Interviewer: The target is a putative histone family DNA-binding protein from bacteria: MNKSELVKALAEEHMLPIDEAAMMVDTFFDCLRDAMVRGERVEIRGFGSFKVKEYKSYLGRNPKTGSNVAVPPKKLPAFRAGKELKDVLNV

The starting design is an 88-residue minibinder: SLDDEIREAGEEVKFSKLSSGDKEFEKDILSNLARLYKVYKIKKKSPEKAVKKIEEYIEELKESPENNSLFIDVFKSLKERIEKEINQ

Backbone model:
């Protein structure tokens, strides 16, 4: 089922205007992205989970001058495999 | 960019389980989208009552957290959004 089919199914099941159903689907996935951005874990049943990790700023060194150089903070998505996937990979 | 990578991961997540044809998960998605719609209608009239409604849904979902963790996280995020609006 794709996004368009999900919007149609929601609208038909609950007799909503199609534009309101589209807005609800968009809000759902926006809230999911917010949870991922804040570093909260999102689990998909039987597949695994996604989490955004934040890497803190730290001081590096310029090897030529010896001066410290600030390395900016960054956020990276991290995937943790579920038990089923880990079992396959470890065989 | 990082923001693009998070968006792509979120889009990948939203379609992977739906494309499997898991009818039980599809029904859970539709049921929780209907709850989201009800919260939104309440919010138009009272953001405070919408927050209370979200809290009710979260407690209901926690009765089976193994199956509902995705939806709990969605509603927690929505609650925070609405609370920020109230405090502005």
């Amino acid at each position: 089922m794709n996004k368009s089919e999900l919007v149609k199914a929601l609208a038909e099941e609950h007799m909503l205007p199609i534009d309101e159903a589209a807005m609800m689907v968009d809000t759902f996935f926006d809230c999911l992205r917010d949870a991922m951005v804040r570093g909260e874990r999102v689990e998909i049943r039987g597949f695994g989970s996604f989490k955004v990790k934040e890497y803190k700023s730290y001081l590096g060194r310029n090897p030529k001058t010896g001066s410290n150089v600030a390395v900016p903070p960054k956020k990276l998505p991290a995937f943790r495999a579920g038990k089923e996937l880990k079992d396959v990979l470890n065989v | 960019s990082l923001d693009d990578e998070i968006r792509e991961a979120g889009e990948e997540v939203k379609f992977s389980k739906l494309s499997s044809g898991d009818k039980e998960f599809e029904k859970d998605i539709l049921s929780n989208l209907a709850r989201l719609y009800k919260v939104y209608k309440i919010k138009k009239k009272s953001p405070e009552k919408a927050v209370k409604k979200i809290e009710e849904y979260i407690e209901e979902l926690k009765e089976s957290p193994e199956n509902n963790s995705l939806f709990i996280d969605v509603f927690k995020s929505l609650k925070e959004r609405i609370e920020k609006e109230i405090n502005q």

How does it sit on the target?

Designer: The prediction does not settle on a placement for this helical binder. All the structures and binding effects here are computed, so they are plausible estimates rather than measurements.

Interviewer: What does V74S, in the binder's fourth helix, do?

Designer: Val74 has no partners I can reliably name. The mutant is predicted to bind worse, so valine stays. Serine is smaller and more polar, but the placement remains uncertain and contacts cannot explain the drop.

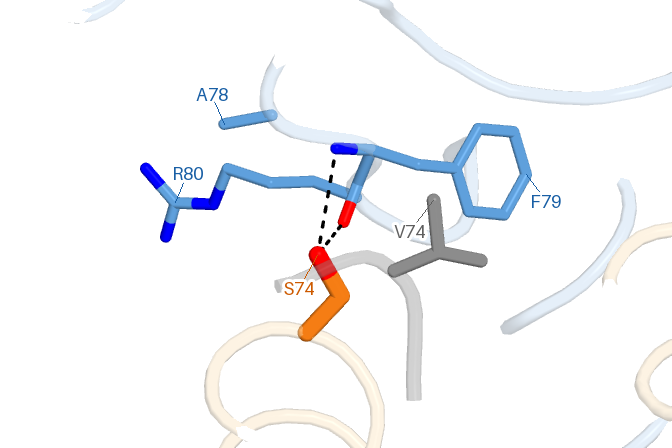
V74S near target Ala78, Phe79 and Arg80, with the earlier binder overlaid on the new pose; the old side chain is gray, the new one orange and target residues blue. Throughout, dashed lines are the polar contacts of just the one model drawn; the text counts only contacts that most of the models share.

Interviewer: And A9F, in the first helix?

Designer: Ala9 likewise has no assignable contacts. Predicted binding is improved, and this becomes the working design. The binder now has a defined position, with its Phe9 against target Phe79. The ring probably reaches a hydrophobic surface that alanine cannot.

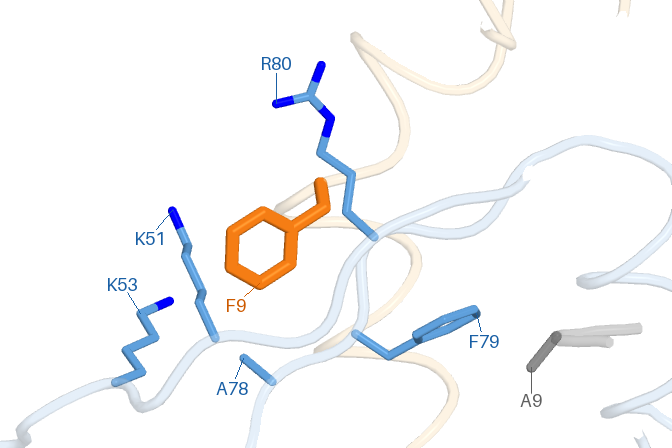
A9F near target Ala78, Phe79 and Arg80, with the earlier binder overlaid on the new pose.

Interviewer: What about S16E, E26G and L36Y together?

Designer: Binder Ser16, in the first helix, grazes target Phe47. In the second, Glu26 rests on target Met1, and Leu36 on target Met24, Thr27 and Phe28. This mutant scores far below the working design and loses its defined placement. Glycine may loosen the helix, or the larger side chains may crowd the interface, but no single mutation can be blamed.

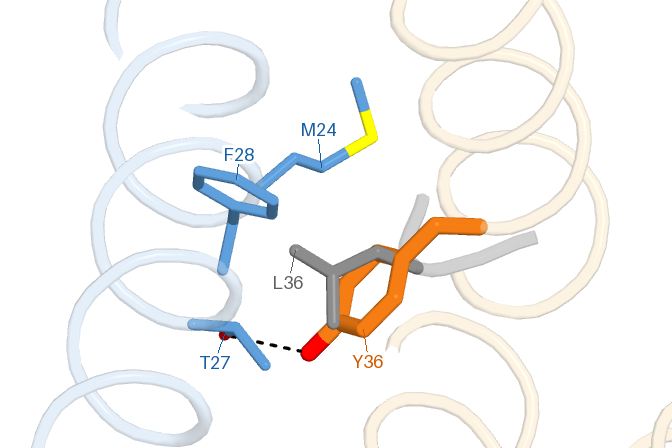
L36Y beside target Met24, Thr27 and Phe28.

Interviewer: How does F9Q fare, replacing the ring that meets target Phe79?

Designer: The modelled interaction gets weaker, so Phe9 stays. With glutamine, the binder's position is uncertain again. I infer that this version of the design relies on the ring to hold it in place.

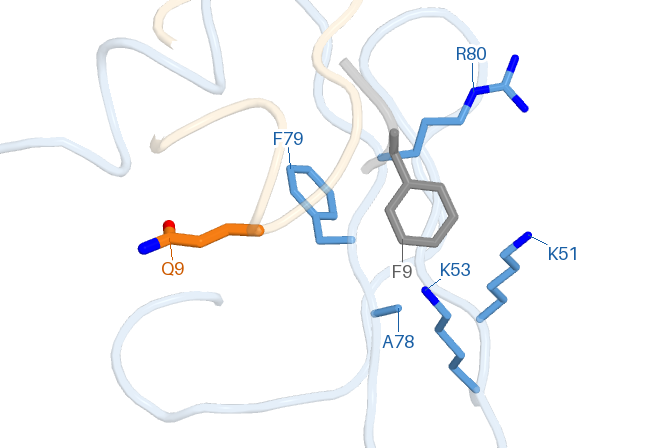
F9Q overlaid on the earlier design's pose, near target Ala78, Phe79 and Arg80.

Interviewer: What happens with E26F?

Designer: Binder Glu26 lies against target Met1, at the start of that chain. Predicted binding is greatly reduced, and glutamate is retained. No reliable arrangement emerges to show why, though a rigid, bulky ring may fit poorly where a flexible polar side chain sits.

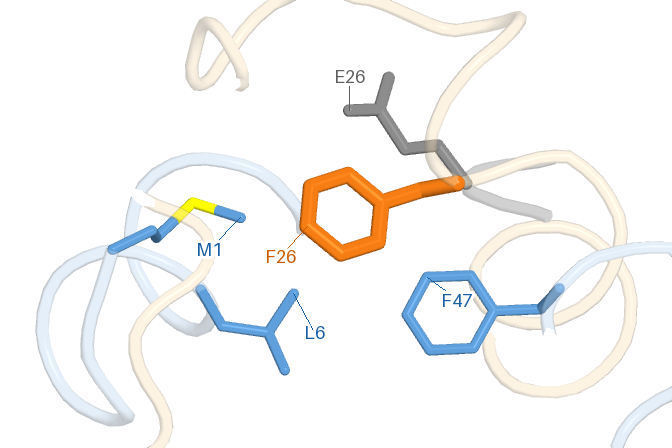
E26F beside target Met1, Leu6 and Phe47.

Interviewer: And L30H, a turn further along the second helix?

Designer: Binder Leu30 nestles against Leu6, Ala9 and Leu10 on a target helix. The mutant is predicted to bind much worse and is set aside. It cannot be placed with confidence, plausibly because histidine's polar ring is a poor match for that aliphatic patch.

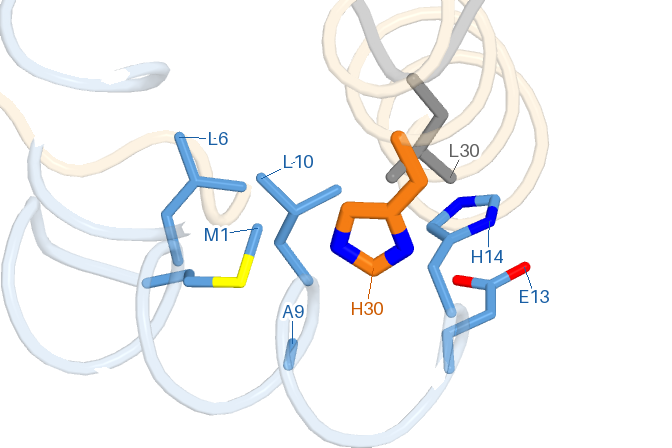
L30H with target residues including Leu6, Ala9 and Leu10.

Interviewer: What does K14V do in the first helix?

Designer: Binder Lys14 has no consistent partner on the target. The modelled interaction gets much stronger, and the working design now carries both A9F and K14V. Val14 sits against target Phe29, suggesting that a compact hydrophobic group suits this spot better than a long charged one.

Elsewhere, binder Arg7 also reaches target Phe29, binder Phe9 meets target Met36, and binder Glu11 forms a salt bridge with target Lys3. Binder Leu18 and Arg81 lose their contacts with target Met1 and Asp30, respectively.

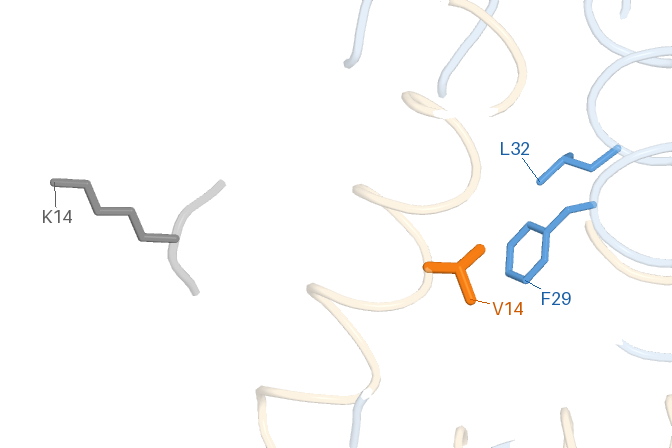
K14V near target Phe29 and Leu32, with the earlier binder overlaid on the new pose.

Interviewer: How does F9E compare with that design?

Designer: Binder Phe9 now touches target Met36, Phe50, Pro77, Ala78 and Phe79. Predicted binding is essentially unchanged, and the mutation is not kept. Of those partners, glutamate retains only Pro77. Binder Val13, Ser16 and Lys17 gain contacts with target Ile44, Phe47 and Arg45, while binder Leu70 and Asp73 leave target Val42. With Val14 present, the interface may have enough support to adjust to losing the ring.

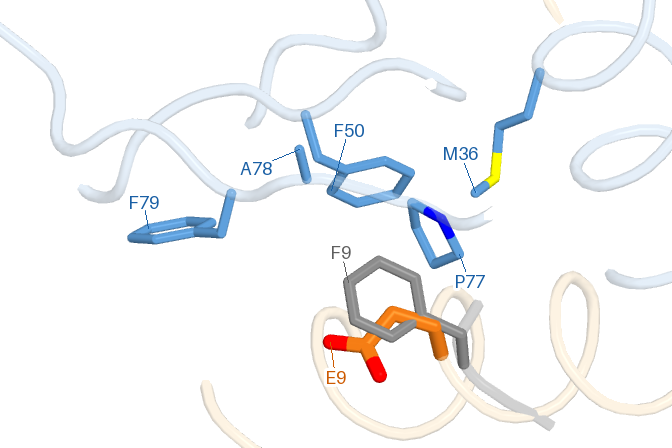
F9E among target Met36, Phe50, Pro77, Ala78 and Phe79.

Interviewer: What about E80L, in the fourth helix?

Designer: Binder Glu80 lies along target Arg38 and forms a salt bridge with it. The mutant scores about level with the working design, which stays as it is. Leucine still touches that arginine but cannot pair with its charge, so the bridge seems to add little.

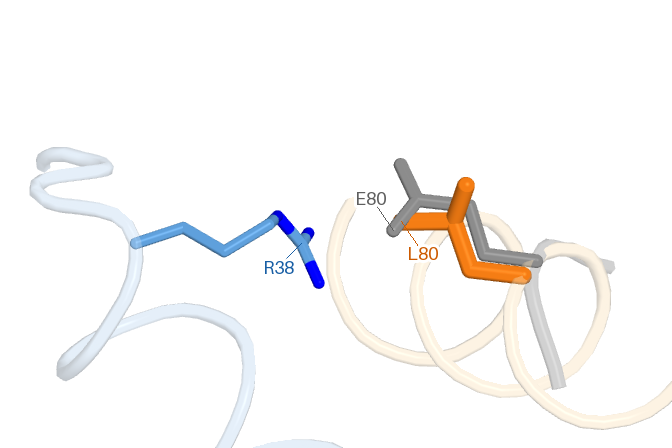
E80L beside target Arg38.

Interviewer: And if A34L and E66K accompany E80L?

Designer: Besides that bridge, binder Ala34 in the second helix touches target His14, and binder Glu66 in the fourth brushes target Arg45. The modelled interaction is about as strong as before, so none is adopted. Leu34 and Leu80 keep the same neighbours, while Lys66 has no lasting contact. Among other shifts, binder Arg7 approaches the like-charged target Arg33 and binder Val13 trades target Phe79 for Ile44. Gains and losses may cancel.

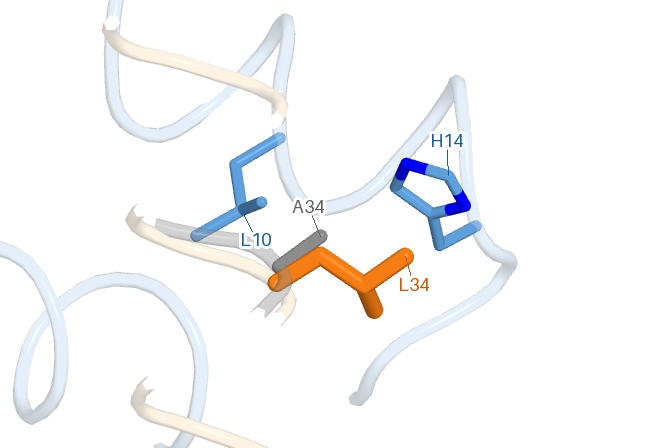
A34L beside target Leu10 and His14.

Interviewer: What does F15W change?

Designer: Phe15, in the binder's first helix, contacts target Asn2, Lys3, Leu6 and Phe29. The mutant is predicted to bind about equally well, and phenylalanine stays. Tryptophan meets the same residues, so the site apparently accepts a larger ring without rewarding it. Other contacts shift both ways: binder Leu33 gains target Met24, for example, while binder Phe9 loses target Ala78 and Phe79.

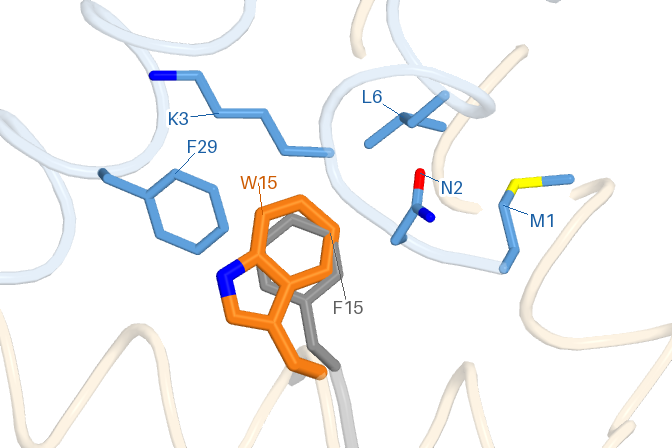
F15W among target Met1, Asn2, Lys3, Leu6 and Phe29.

Interviewer: And I6D, earlier in that helix?

Designer: Binder Ile6 rests against target Arg33, Met36 and Val52. Predicted binding hardly moves, and the working design is retained. Aspartate only skims target Arg33, Met36 and Val37. The nearby arginine may make its charge tolerable, and new contacts, such as a hydrogen bond from binder Lys17 to the backbone of target Arg45, may offset lost packing.

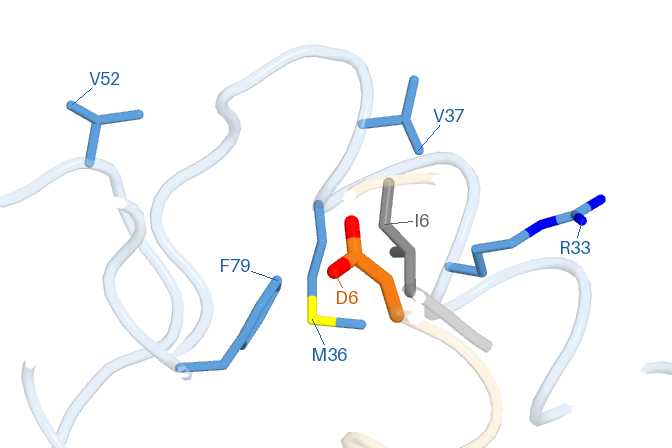
I6D with target residues including Arg33, Met36, Val37 and Val52.

Interviewer: How about L30I, L78I and E80S together?

Designer: Binder Leu30 covers target Leu6, Ala9 and Leu10. In the fourth helix, Leu78 touches target Cys31 and Glu80 pairs with target Arg38. This mutant scores roughly the same and is not carried forward. Ile30 meets target Leu6, Leu10 and Glu13, Ile78 stays on the cysteine, and Ser80 has no regular partner. Both isoleucines presumably preserve the hydrophobic packing that leucine provides.

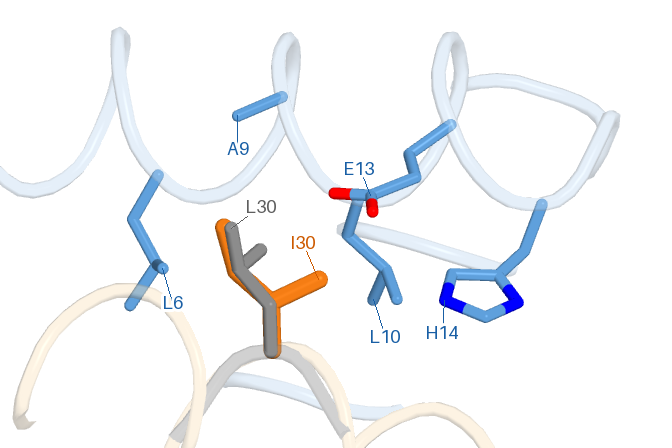
L30I with target residues including Leu6, Ala9, Leu10 and Glu13.

Interviewer: What about E80G alone, removing the side chain that pairs with target Arg38?

Designer: Predicted binding is about unchanged, so Glu80 remains. Glycine makes no persistent contact, and binder Phe9 slips off target Met36. As with leucine and serine, the salt bridge looks dispensable.

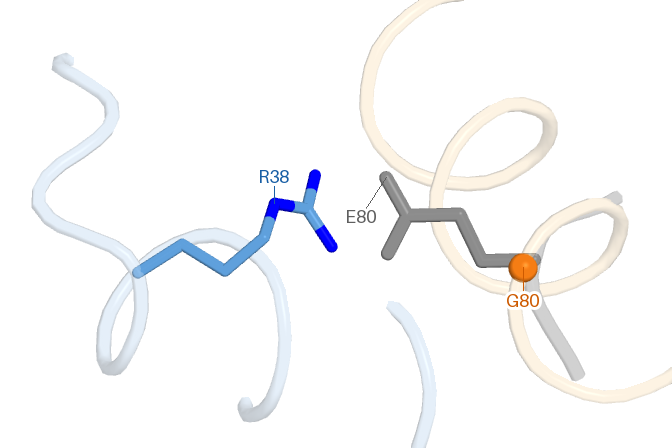
E80G beside target Arg38.

Interviewer: What happens with L2N, Y37H and D73A?

Designer: Binder Leu2, in the first helix, touches target Lys75. Tyr37, in the second, lies against target Leu16, Glu20 and Met24 and hydrogen-bonds to that glutamate. Asp73, in the fourth, touches target Val42 and sits near the like-charged target Glu40. The mutant is predicted to bind better and becomes the working design.

Asn2 keeps its contact and adds a hydrogen bond to the backbone of target Lys75. His37 still meets target Leu16 and Met24 and bonds to Glu20. Ala73 hydrogen-bonds through its backbone to target Arg38. Relief of charge repulsion and the new bonds could each help, but the mutations come together and other contacts shift too, so the credit cannot be divided.

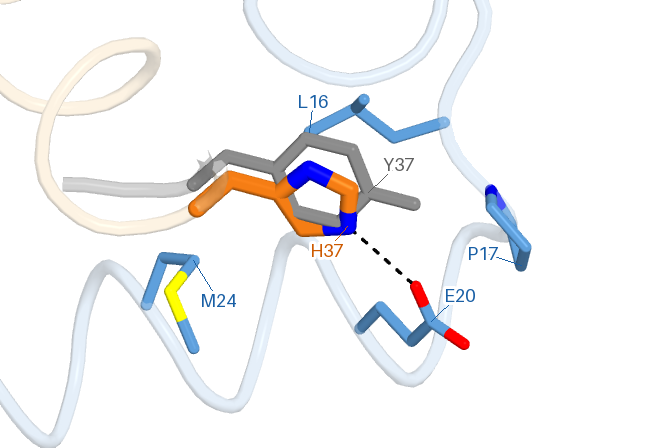
Y37H beside target Leu16, Pro17, Glu20 and Met24.

Interviewer: And F71Y, in the fourth helix?

Designer: Binder Phe71 leans on target Phe28. The modelled interaction holds about steady, and the mutation is left out. Tyrosine keeps the ring contact, and its hydroxyl seems to add nothing. Elsewhere, binder Lys17 loses its hydrogen bond to the backbone of target Arg45.

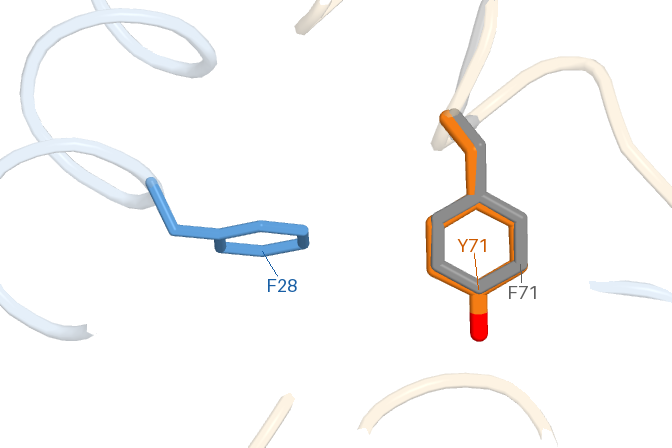
F71Y beside target Phe28.

Interviewer: What does F9E do in the current working design?

Designer: Here binder Phe9 contacts target Phe50, Pro77, Ala78 and Phe79. The mutant scores about even, so phenylalanine stays. Glutamate touches only target Phe50, while binder Arg81 gains a salt bridge with target Asp34. The rest of the interface again appears able to compensate.

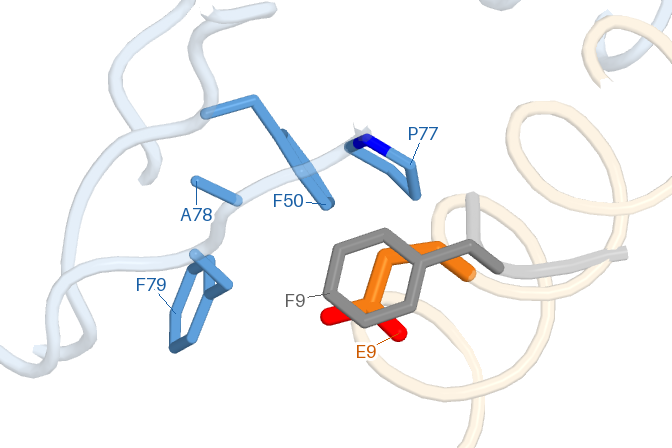
F9E among target Phe50, Pro77, Ala78 and Phe79.

Interviewer: Which design ranks highest overall?

Designer: The one carrying L2N, A9F, K14V, Y37H and D73A: SNDDEIREFGEEVVFSKLSSGDKEFEKDILSNLARLHKVYKIKKKSPEKAVKKIEEYIEELKESPENNSLFIAVFKSLKERIEKEINQ

It is predicted to bind far better than the start, with a confidently modelled interface formed by its first, second and fourth helices.

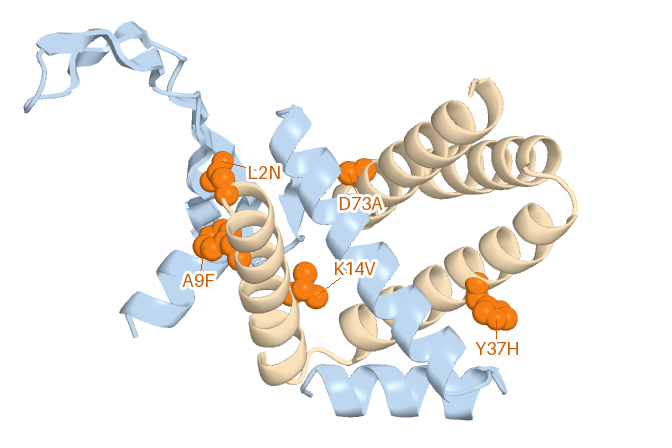
The whole final complex, with the target pale blue, the binder pale orange and side chains that differ from the start as orange spheres.

Interviewer: So what does this target want from a binder?

Designer: The predictions favor covering its hydrophobic surfaces with well-fitting nonpolar side chains. The clearest case is valine at binder position 14, against target Phe29. Phenylalanine at position 9, near target Phe79, helps a poorly anchored design, although glutamate is tolerated once Val14 is present. Position 30 suits leucine or isoleucine against target Leu6 and Leu10. Positions 15 and 71 accept the alternative aromatic rings tried, and binder Leu33, Leu36, Leu70 and Val74 gather around target Phe28.

Around that core, the predictions favor binder Asn2, His37 and Ala73 as a set, offering hydrogen bonds and removing an acidic side chain near target Glu40. Binder position 80 is permissive, and position 6 tolerates aspartate. They disfavor histidine at 30, phenylalanine in place of Glu26, and S16E, E26G and L36Y combined. Serine at 74 and glutamine at 9 are also best avoided, at least in designs that lack Val14.